Substitutions in an antibody Fv modelled against a DUF6129 domain-containing protein

The target was a DUF6129 domain-containing protein from Pseudomonadota.

Target sequence: MTPEVTEKVAAAVTRIGLADGETTLAQLRSEFPGLRFAWCWDDDVGSGKPVWDSDLFALYLYESGDHCLGLTTDYASAGGFLVAEKVEE

Starting Fv, with VH and VL each numbered sequentially from its first residue: VH: EVKLVESGGDLVKPGGSLKLSCAASGFTDSDGKMSWVRQTPDKRLEWVATINNKGSTTYYPDSVKGRFTISRDNAKNTLYLQMSSLKSEDTAMYYCAREDFKHPFSFAYWGQGTTVTVSS VL: DIELTQSPSSLTVTAGEKVTMSCKSSQSLEYFGFPNPPLTWYQQKPGQPPKLLIYWGDKRASGVPDRFTGSGSGRDFTLTISSVQAEDLAVYYCQNKHRGRYTFGAGTKLELK

Here is the predicted structure of the unmutated complex.
Amino acid sequence: MTPEVTEKVAAAVTRIGLADGETTLAQLRSEFPGLRFAWCWDDDVGSGKPVWDSDLFALYLYESGDHCLGLTTDYASAGGFLVAEKVEE
Amino acid sequence: EVKLVESGGDLVKPGGSLKLSCAASGFTDSDGKMSWVRQTPDKRLEWVATINNKGSTTYYPDSVKGRFTISRDNAKNTLYLQMSSLKSEDTAMYYCAREDFKHPFSFAYWGQGTTVTVSS
Amino acid sequence: DIELTQSPSSLTVTAGEKVTMSCKSSQSLEYFGFPNPPLTWYQQKPGQPPKLLIYWGDKRASGVPDRFTGSGSGRDFTLTISSVQAEDLAVYYCQNKHRGRYTFGAGTKLELK
């Protein structure tokens, strides 16, 4: 996992949009095989630092290999992205 | 050892104001959202306010919006709740609570609480 | 807003019995794309603050004995204690977080005979 992957995922989320979160995650899994994707409202993220942050969404890294969804800032241990959608206003 | 200690609970008259504090210590990160959760005399838990790590975003239920203000001073590791226009239904034990990255959507840490009584 | 309804309001059991308590959501909690639902259980013993017990619907917090099991999906969630111990006397609350708001169930009080 590298910062270049984060930029590609952010571009893909921007292009696909977040109108239907399940559809967005399915497309992301298709475009980035081997990466895990989850979605929540950004309002529901309780801790952690995003690796990408914009007005529409944030991206967080989460660890690979575990069945638990743990957030990380370490690209070496990351296996996927949490897409945190921001509420418009 | 992580620790949350609330203070400032008191007996106040309806319409009055009160400011609660919560001292946080032992946390090695500053990223966790902090919240106030109250427990009324009938033992129900009610969420009261949440503030993000930067202090830039706040959340309130309708029951307290416009009357309560959550704030934090990260230099002092202290959370505040400014309460105004207090009503008898605001009588409760007020807990300081904190989220962490390992327990999503959950209050991983709680203080011991401070009691607010609103009575004529 | 999501509402959480816990049942029963209280249980009286003998030590060593299996107990099951329910938390029902007004809306499905499956739409987060997570492997587990965002449903939390707290234990509150007399005179103490609530303590995190179960998170992500079925994950035990640190130090929680394996007799405590969270389960369920969609709208229907269950906390099970396989063999109740004296120290399990408490009120148990479920909680959900949605769009920056937190909802608690009214609690299930566990009492021992």

All structures and effects on binding described here were computed, and none was measured.

Round 1. Tryptophan in place of VH Lys33 (CDR-H1), together with proline in place of VL Phe32 (CDR-L1), made the modelled interaction stronger. Lys33 had hydrogen-bonded to the backbone of target Asp43 and Val45. Tryptophan gave up those bonds and lay against Asp43 and Gly46, keeping the main-chain bond to Gly46. VL Pro32 preserved the backbone pairing with target Trp39 and also reached Gly21 and Glu22 on a target helix. Broader packing and a stiffer loop may have helped, but the contributions could not be separated. Both substitutions entered the parent sequence.

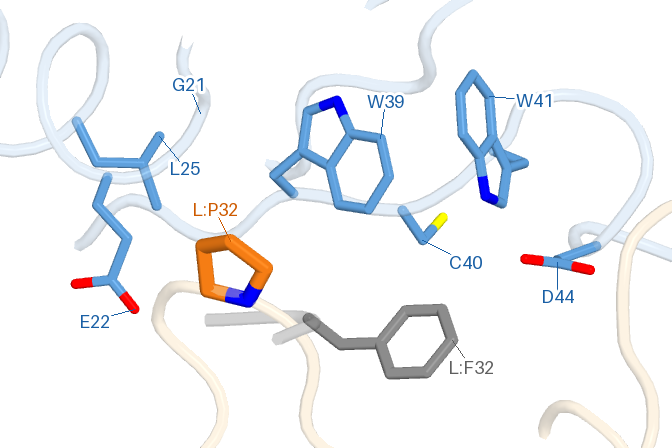
Proline in place of VL Phe32 near target Gly21, Glu22 and Trp39, with the old side chain gray, the new one orange and target residues blue. Here and below, any dashes link polar atoms that lie close in one sampled model; the description keeps to bonds found in a majority of the models.

Round 2. With leucine in place of VL Lys97 (CDR-L3), the modelled interaction became much weaker. Lysine had rested against target Asp44 and donated a hydrogen bond to its backbone. The variant could not be positioned reliably, so its contacts were unknown. Leucine offers neither a side-chain donor nor a positive charge, a plausible handicap beside this acidic stretch. Lys97 was retained.

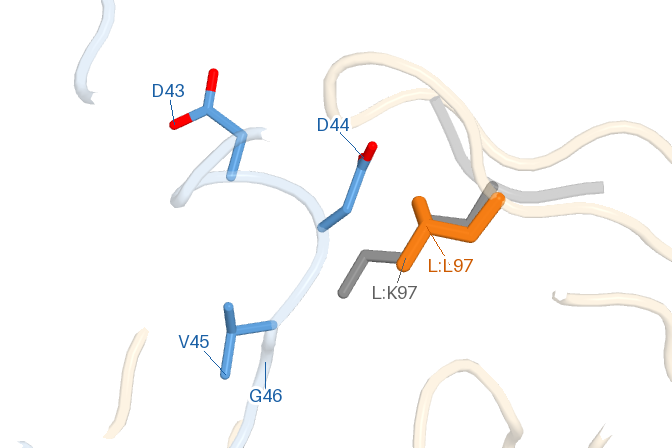
Leucine in place of VL Lys97, with target Asp43, Asp44, Val45 and Gly46.

Round 3. Histidine in place of VL Tyr31 (CDR-L1) weakened the modelled interaction sharply. Tyrosine had packed against target Trp39, Cys40 and Asp44 while hydrogen-bonding to Asp44. Histidine touched only Trp39, and the backbone bond to that residue shifted from VL Pro32 to VL Gly33. The shorter side chain apparently could not span the gap between the target strand and Asp44, and tyrosine stayed.

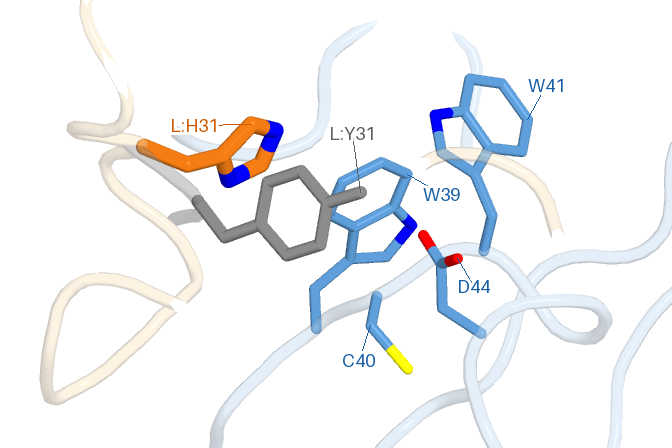
Histidine in place of VL Tyr31, with target Trp39, Cys40, Trp41 and Asp44.

Round 4. The modelled interaction grew stronger with isoleucine in place of VL Trp56 (CDR-L2). Old and new side chains both packed against target Leu69, so the contacts alone did not explain the gain. A compact aliphatic group may fit against that leucine more easily than a bulky indole. Ile56 was carried forward.

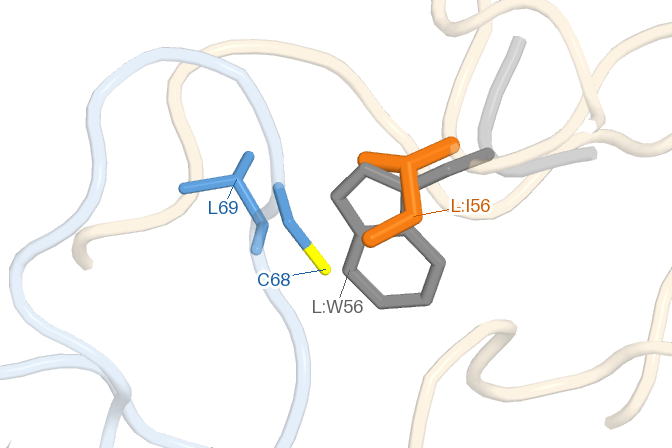
Isoleucine in place of VL Trp56, with target Cys68 and Leu69.

Round 5. Leucine in place of VL Asn36 (CDR-L1) strengthened the modelled interaction. Neither residue made a persistent contact with the target, although VH Pro104 now settled against target Gly70. The effect was presumably indirect, perhaps through the packing of neighbouring binder loops. Leu36 joined the parent sequence.

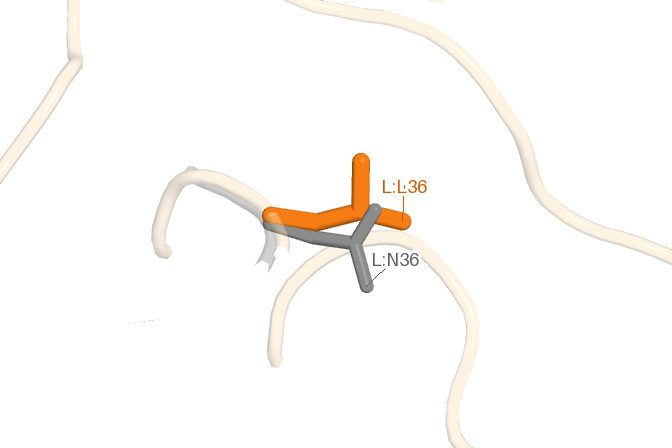
Leucine in place of VL Asn36, with no target residue near enough to be drawn.

Round 6. Arginine in place of VL Gly100 (CDR-L3) gave a weaker modelled interaction. Glycine had formed a backbone-to-backbone hydrogen bond with target Asp43. Arginine lay against Asp43 without that bond and formed no salt bridge, while VH Tyr59 lost its own contact with the aspartate. Close main-chain approach seemed more valuable here than an added positive charge, so glycine was kept.

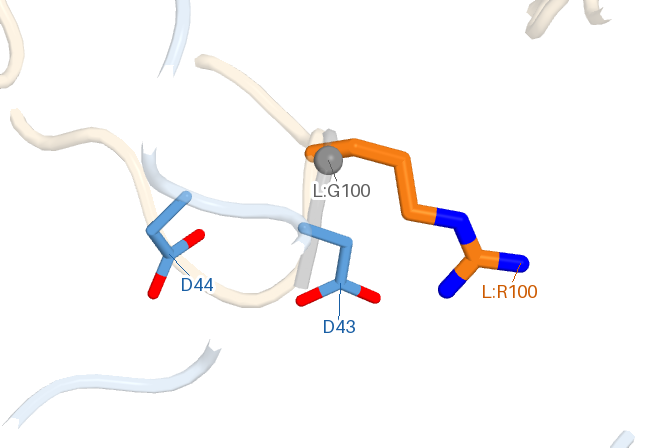
Arginine in place of VL Gly100, with target Asp43 and Asp44.

Round 7. Asparagine in place of VH Asp31 (CDR-H1) left the modelled interaction essentially unchanged. Aspartate had touched target Gly48 and Lys49, whereas asparagine touched only Gly48, and VH Tyr59 lost contact with target Asp43. The negative charge near Lys49 therefore appeared to contribute little. The parent sequence kept Asp31.

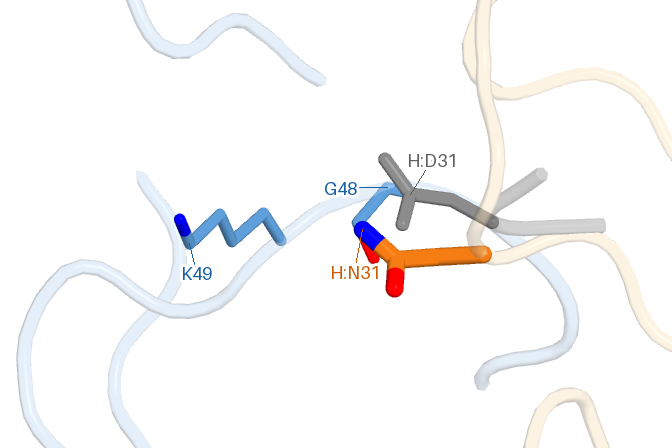
Asparagine in place of VH Asp31, with target Gly48 and Lys49.

Round 8. The modelled interaction weakened with methionine in place of VL Arg99 (CDR-L3). Methionine reproduced the packing on target Trp41 and Val87 and the main-chain hydrogen bond to Asp44, but lost arginine's salt bridge with Asp43. The backbone bonds from VL Gly100 to target Asp43 and from VH Phe101 to target Leu71 also disappeared. The position seemed to need a charged tip as well as a long hydrocarbon stem, and arginine remained.

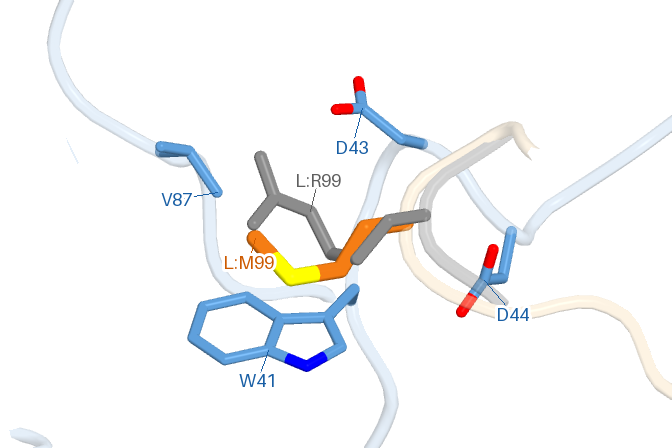
Methionine in place of VL Arg99, with target Trp41, Asp43, Asp44 and Val87.

Round 9. Phenylalanine was put in place of both VH Tyr59 (CDR-H2) and VL Tyr31, and the modelled interaction became far weaker. VH Phe59 packed on target Asp43 as tyrosine had. VL Phe31 kept only Trp39, losing the hydrogen bond to Asp44 and the packing on Cys40, Trp41 and Asp44, while VL Pro32 lost its backbone bond to Trp39. The resemblance to round 3 pointed to the missing VL hydroxyl, although the paired change could not establish this. Neither substitution was adopted.

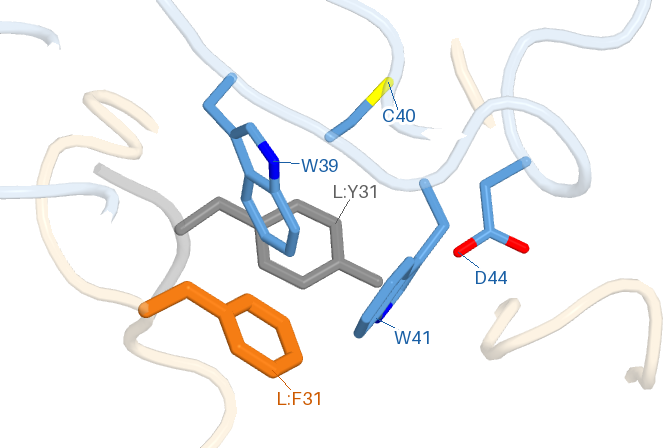
Phenylalanine in place of VL Tyr31, with target Trp39, Cys40, Trp41 and Asp44.

Round 10. A much weaker modelled interaction followed when asparagine was put in place of VL Tyr31. Of tyrosine's target partners, only Trp39 remained, and new bonds from VH Asp31 to target Ser47, Gly48 and Lys49 did not compensate. Together with the histidine and phenylalanine variants, this suggested that the site required both a full-length ring and a hydroxyl able to reach Asp44. Tyr31 was again retained.

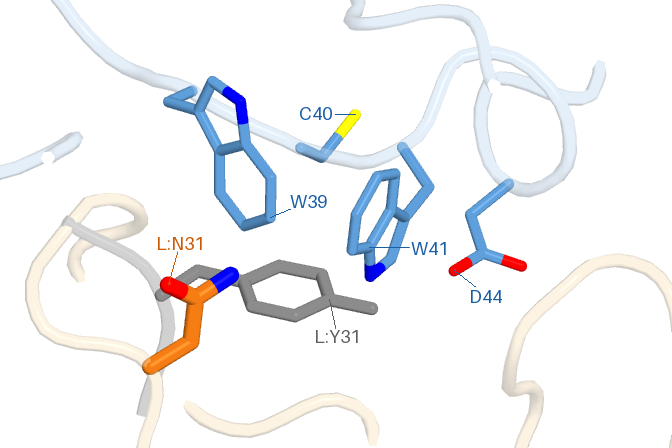
Asparagine in place of VL Tyr31, with target Trp39, Cys40, Trp41 and Asp44.

Round 11. Arginine in place of VH Tyr59, combined with tyrosine in place of VH Pro104 (CDR-H3), made the modelled interaction weaker. Arg59 replaced packing on target Asp43 with a salt bridge. Tyr104 exchanged proline's contact with target Gly70 for packing on Leu69 and Leu71 and a hydrogen bond to the Leu69 backbone. However, VH Trp33 lost target Asp43 and VH Phe101 lost target Ser47. The new contacts may have displaced existing ones, though neither substitution could be singled out. Both were discarded.

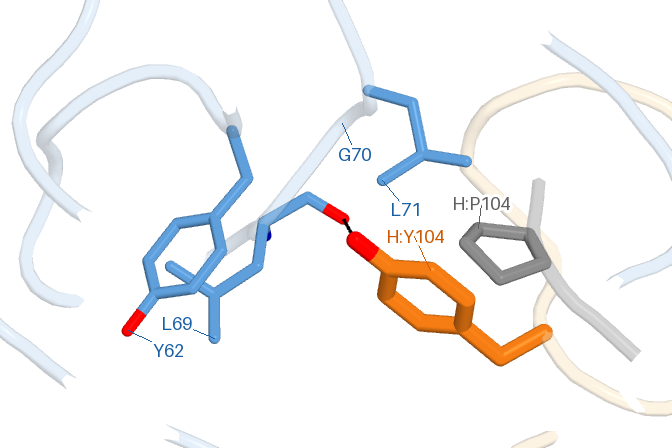
Tyrosine in place of VH Pro104, with target Tyr62, Leu69, Gly70 and Leu71.

Round 12. Arginine in place of VH Trp33 left the modelled interaction far weaker. It kept tryptophan's contacts with target Asp43 and Gly46 and regained the bonds to the Asp43 and Val45 backbone that the original lysine had made. Meanwhile, VH Phe101 lost its hydrogen bonds to target Ser47 and Leu71, and VH Pro104 left target Gly70. A rigid aromatic ring may have supported the placement of CDR-H3 better than a flexible cation did. Trp33 stayed.

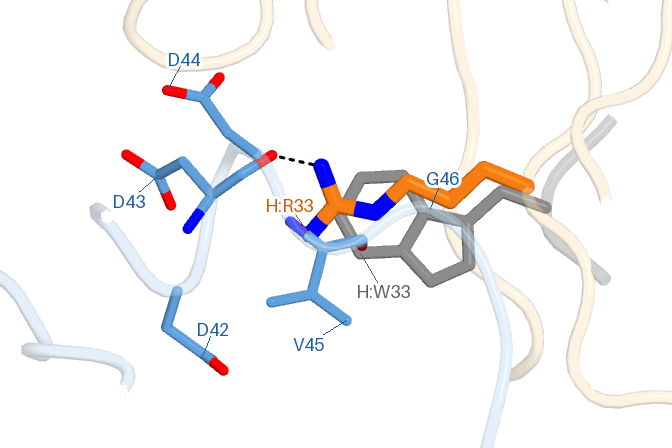
Arginine in place of VH Trp33, with target Asp43, Asp44, Val45 and Gly46.

Round 13. With leucine in place of VH Phe105 (CDR-H3), the modelled interaction was weaker. Phenylalanine had touched target Cys40 and Asp44, but leucine reached only Asp44. The smaller side chain probably left the space beside Cys40 unfilled, and phenylalanine was retained.

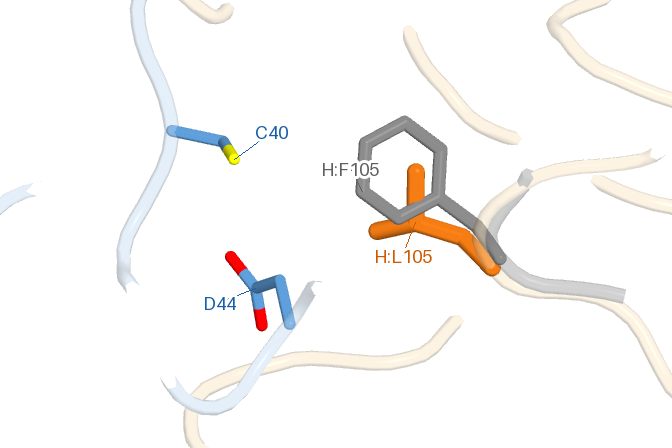
Leucine in place of VH Phe105, with target Cys40 and Asp44.

Round 14. Leucine in place of VH Phe101 (CDR-H3) produced a stronger modelled interaction. It preserved the packing on target Ser47 and Leu71 and the backbone pairing with Leu71. It also gained contact with Gly48, while the main-chain hydrogen bond to Ser47 was lost. A smaller side chain may have fitted more comfortably between the target loop and strand. Leu101 entered the parent sequence.

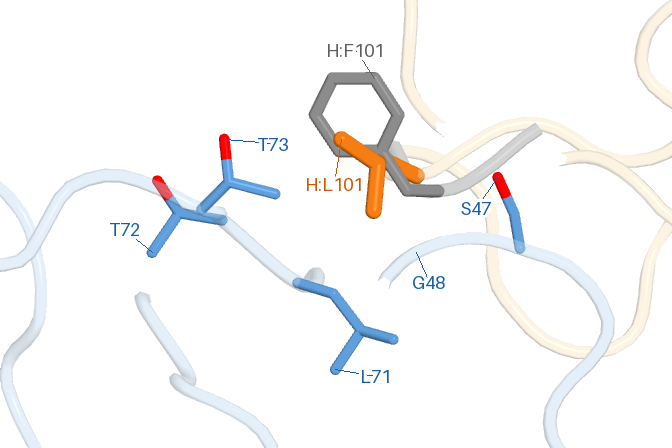
Leucine in place of VH Phe101, with target Ser47, Gly48 and Leu71.

Round 15. The modelled interaction stayed about the same with histidine in place of VH Leu101. Histidine lost target Gly48, restored the bond to Ser47 and kept the Leu71 contacts, reproducing phenylalanine's pattern. Contacts therefore did not explain the differences among these residues, and modest size may have mattered more than polarity. Leucine was kept.

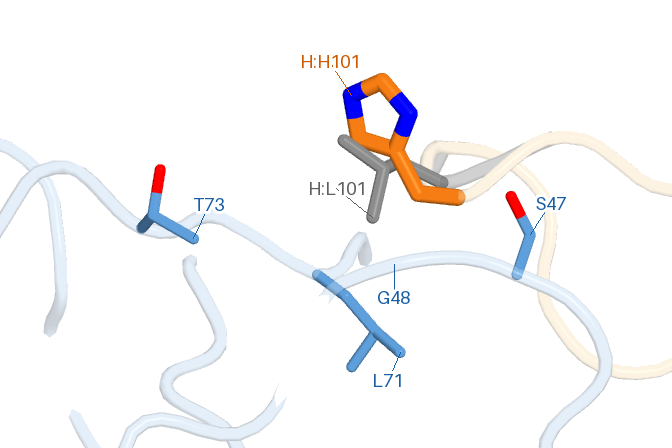
Histidine in place of VH Leu101, with target Ser47, Gly48 and Leu71.

The best design overall came from round 14 and carried VH Trp33 and Leu101 with VL Pro32, Leu36 and Ile56. Its modelled interaction was much stronger than that of the starting Fv, and its interface was predicted with confidence.

Final sequence: VH: EVKLVESGGDLVKPGGSLKLSCAASGFTDSDGWMSWVRQTPDKRLEWVATINNKGSTTYYPDSVKGRFTISRDNAKNTLYLQMSSLKSEDTAMYYCAREDLKHPFSFAYWGQGTTVTVSS VL: DIELTQSPSSLTVTAGEKVTMSCKSSQSLEYPGFPLPPLTWYQQKPGQPPKLLIYIGDKRASGVPDRFTGSGSGRDFTLTISSVQAEDLAVYYCQNKHRGRYTFGAGTKLELK

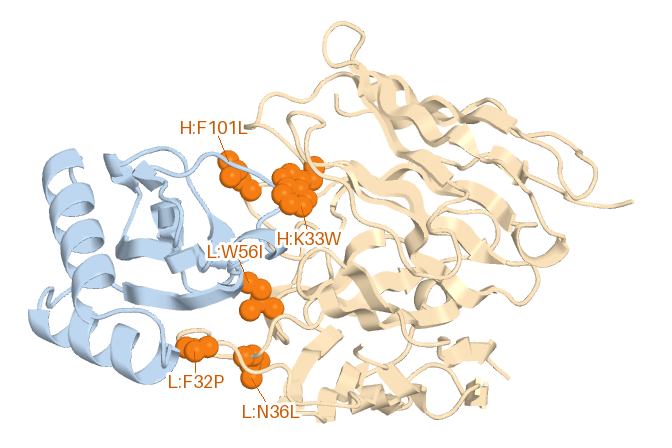
The final complex, with the target pale blue, the binder pale orange and side chains that differ from the start shown as orange spheres.

Overall, the predictions favoured a binder anchored on the target segment from Trp39 to Gly46, particularly Asp43 and Asp44. Around these aspartates, they favoured tyrosine at VL 31 for its ring and hydroxyl, lysine at VL 97 as a hydrogen-bond donor, arginine at VL 99 for its salt bridge, and glycine at VL 100 for close backbone approach. Aromatic side chains were preferred at VH 33, against target Gly46, and at VH 105, against target Cys40. Beside target Leu69 and Leu71, medium-sized residues did better: isoleucine at VL 56 and leucine or histidine at VH 101. Leucine was favoured at VL 36 without direct contact, and proline at VL 32 was supported only as part of a pair. The changes to avoid, by these predictions, were replacing VL Tyr31, removing the basic residues of CDR-L3, shrinking VH Phe105, and adding arginine at VH 33 or VL 100 simply because the nearby target surface was acidic.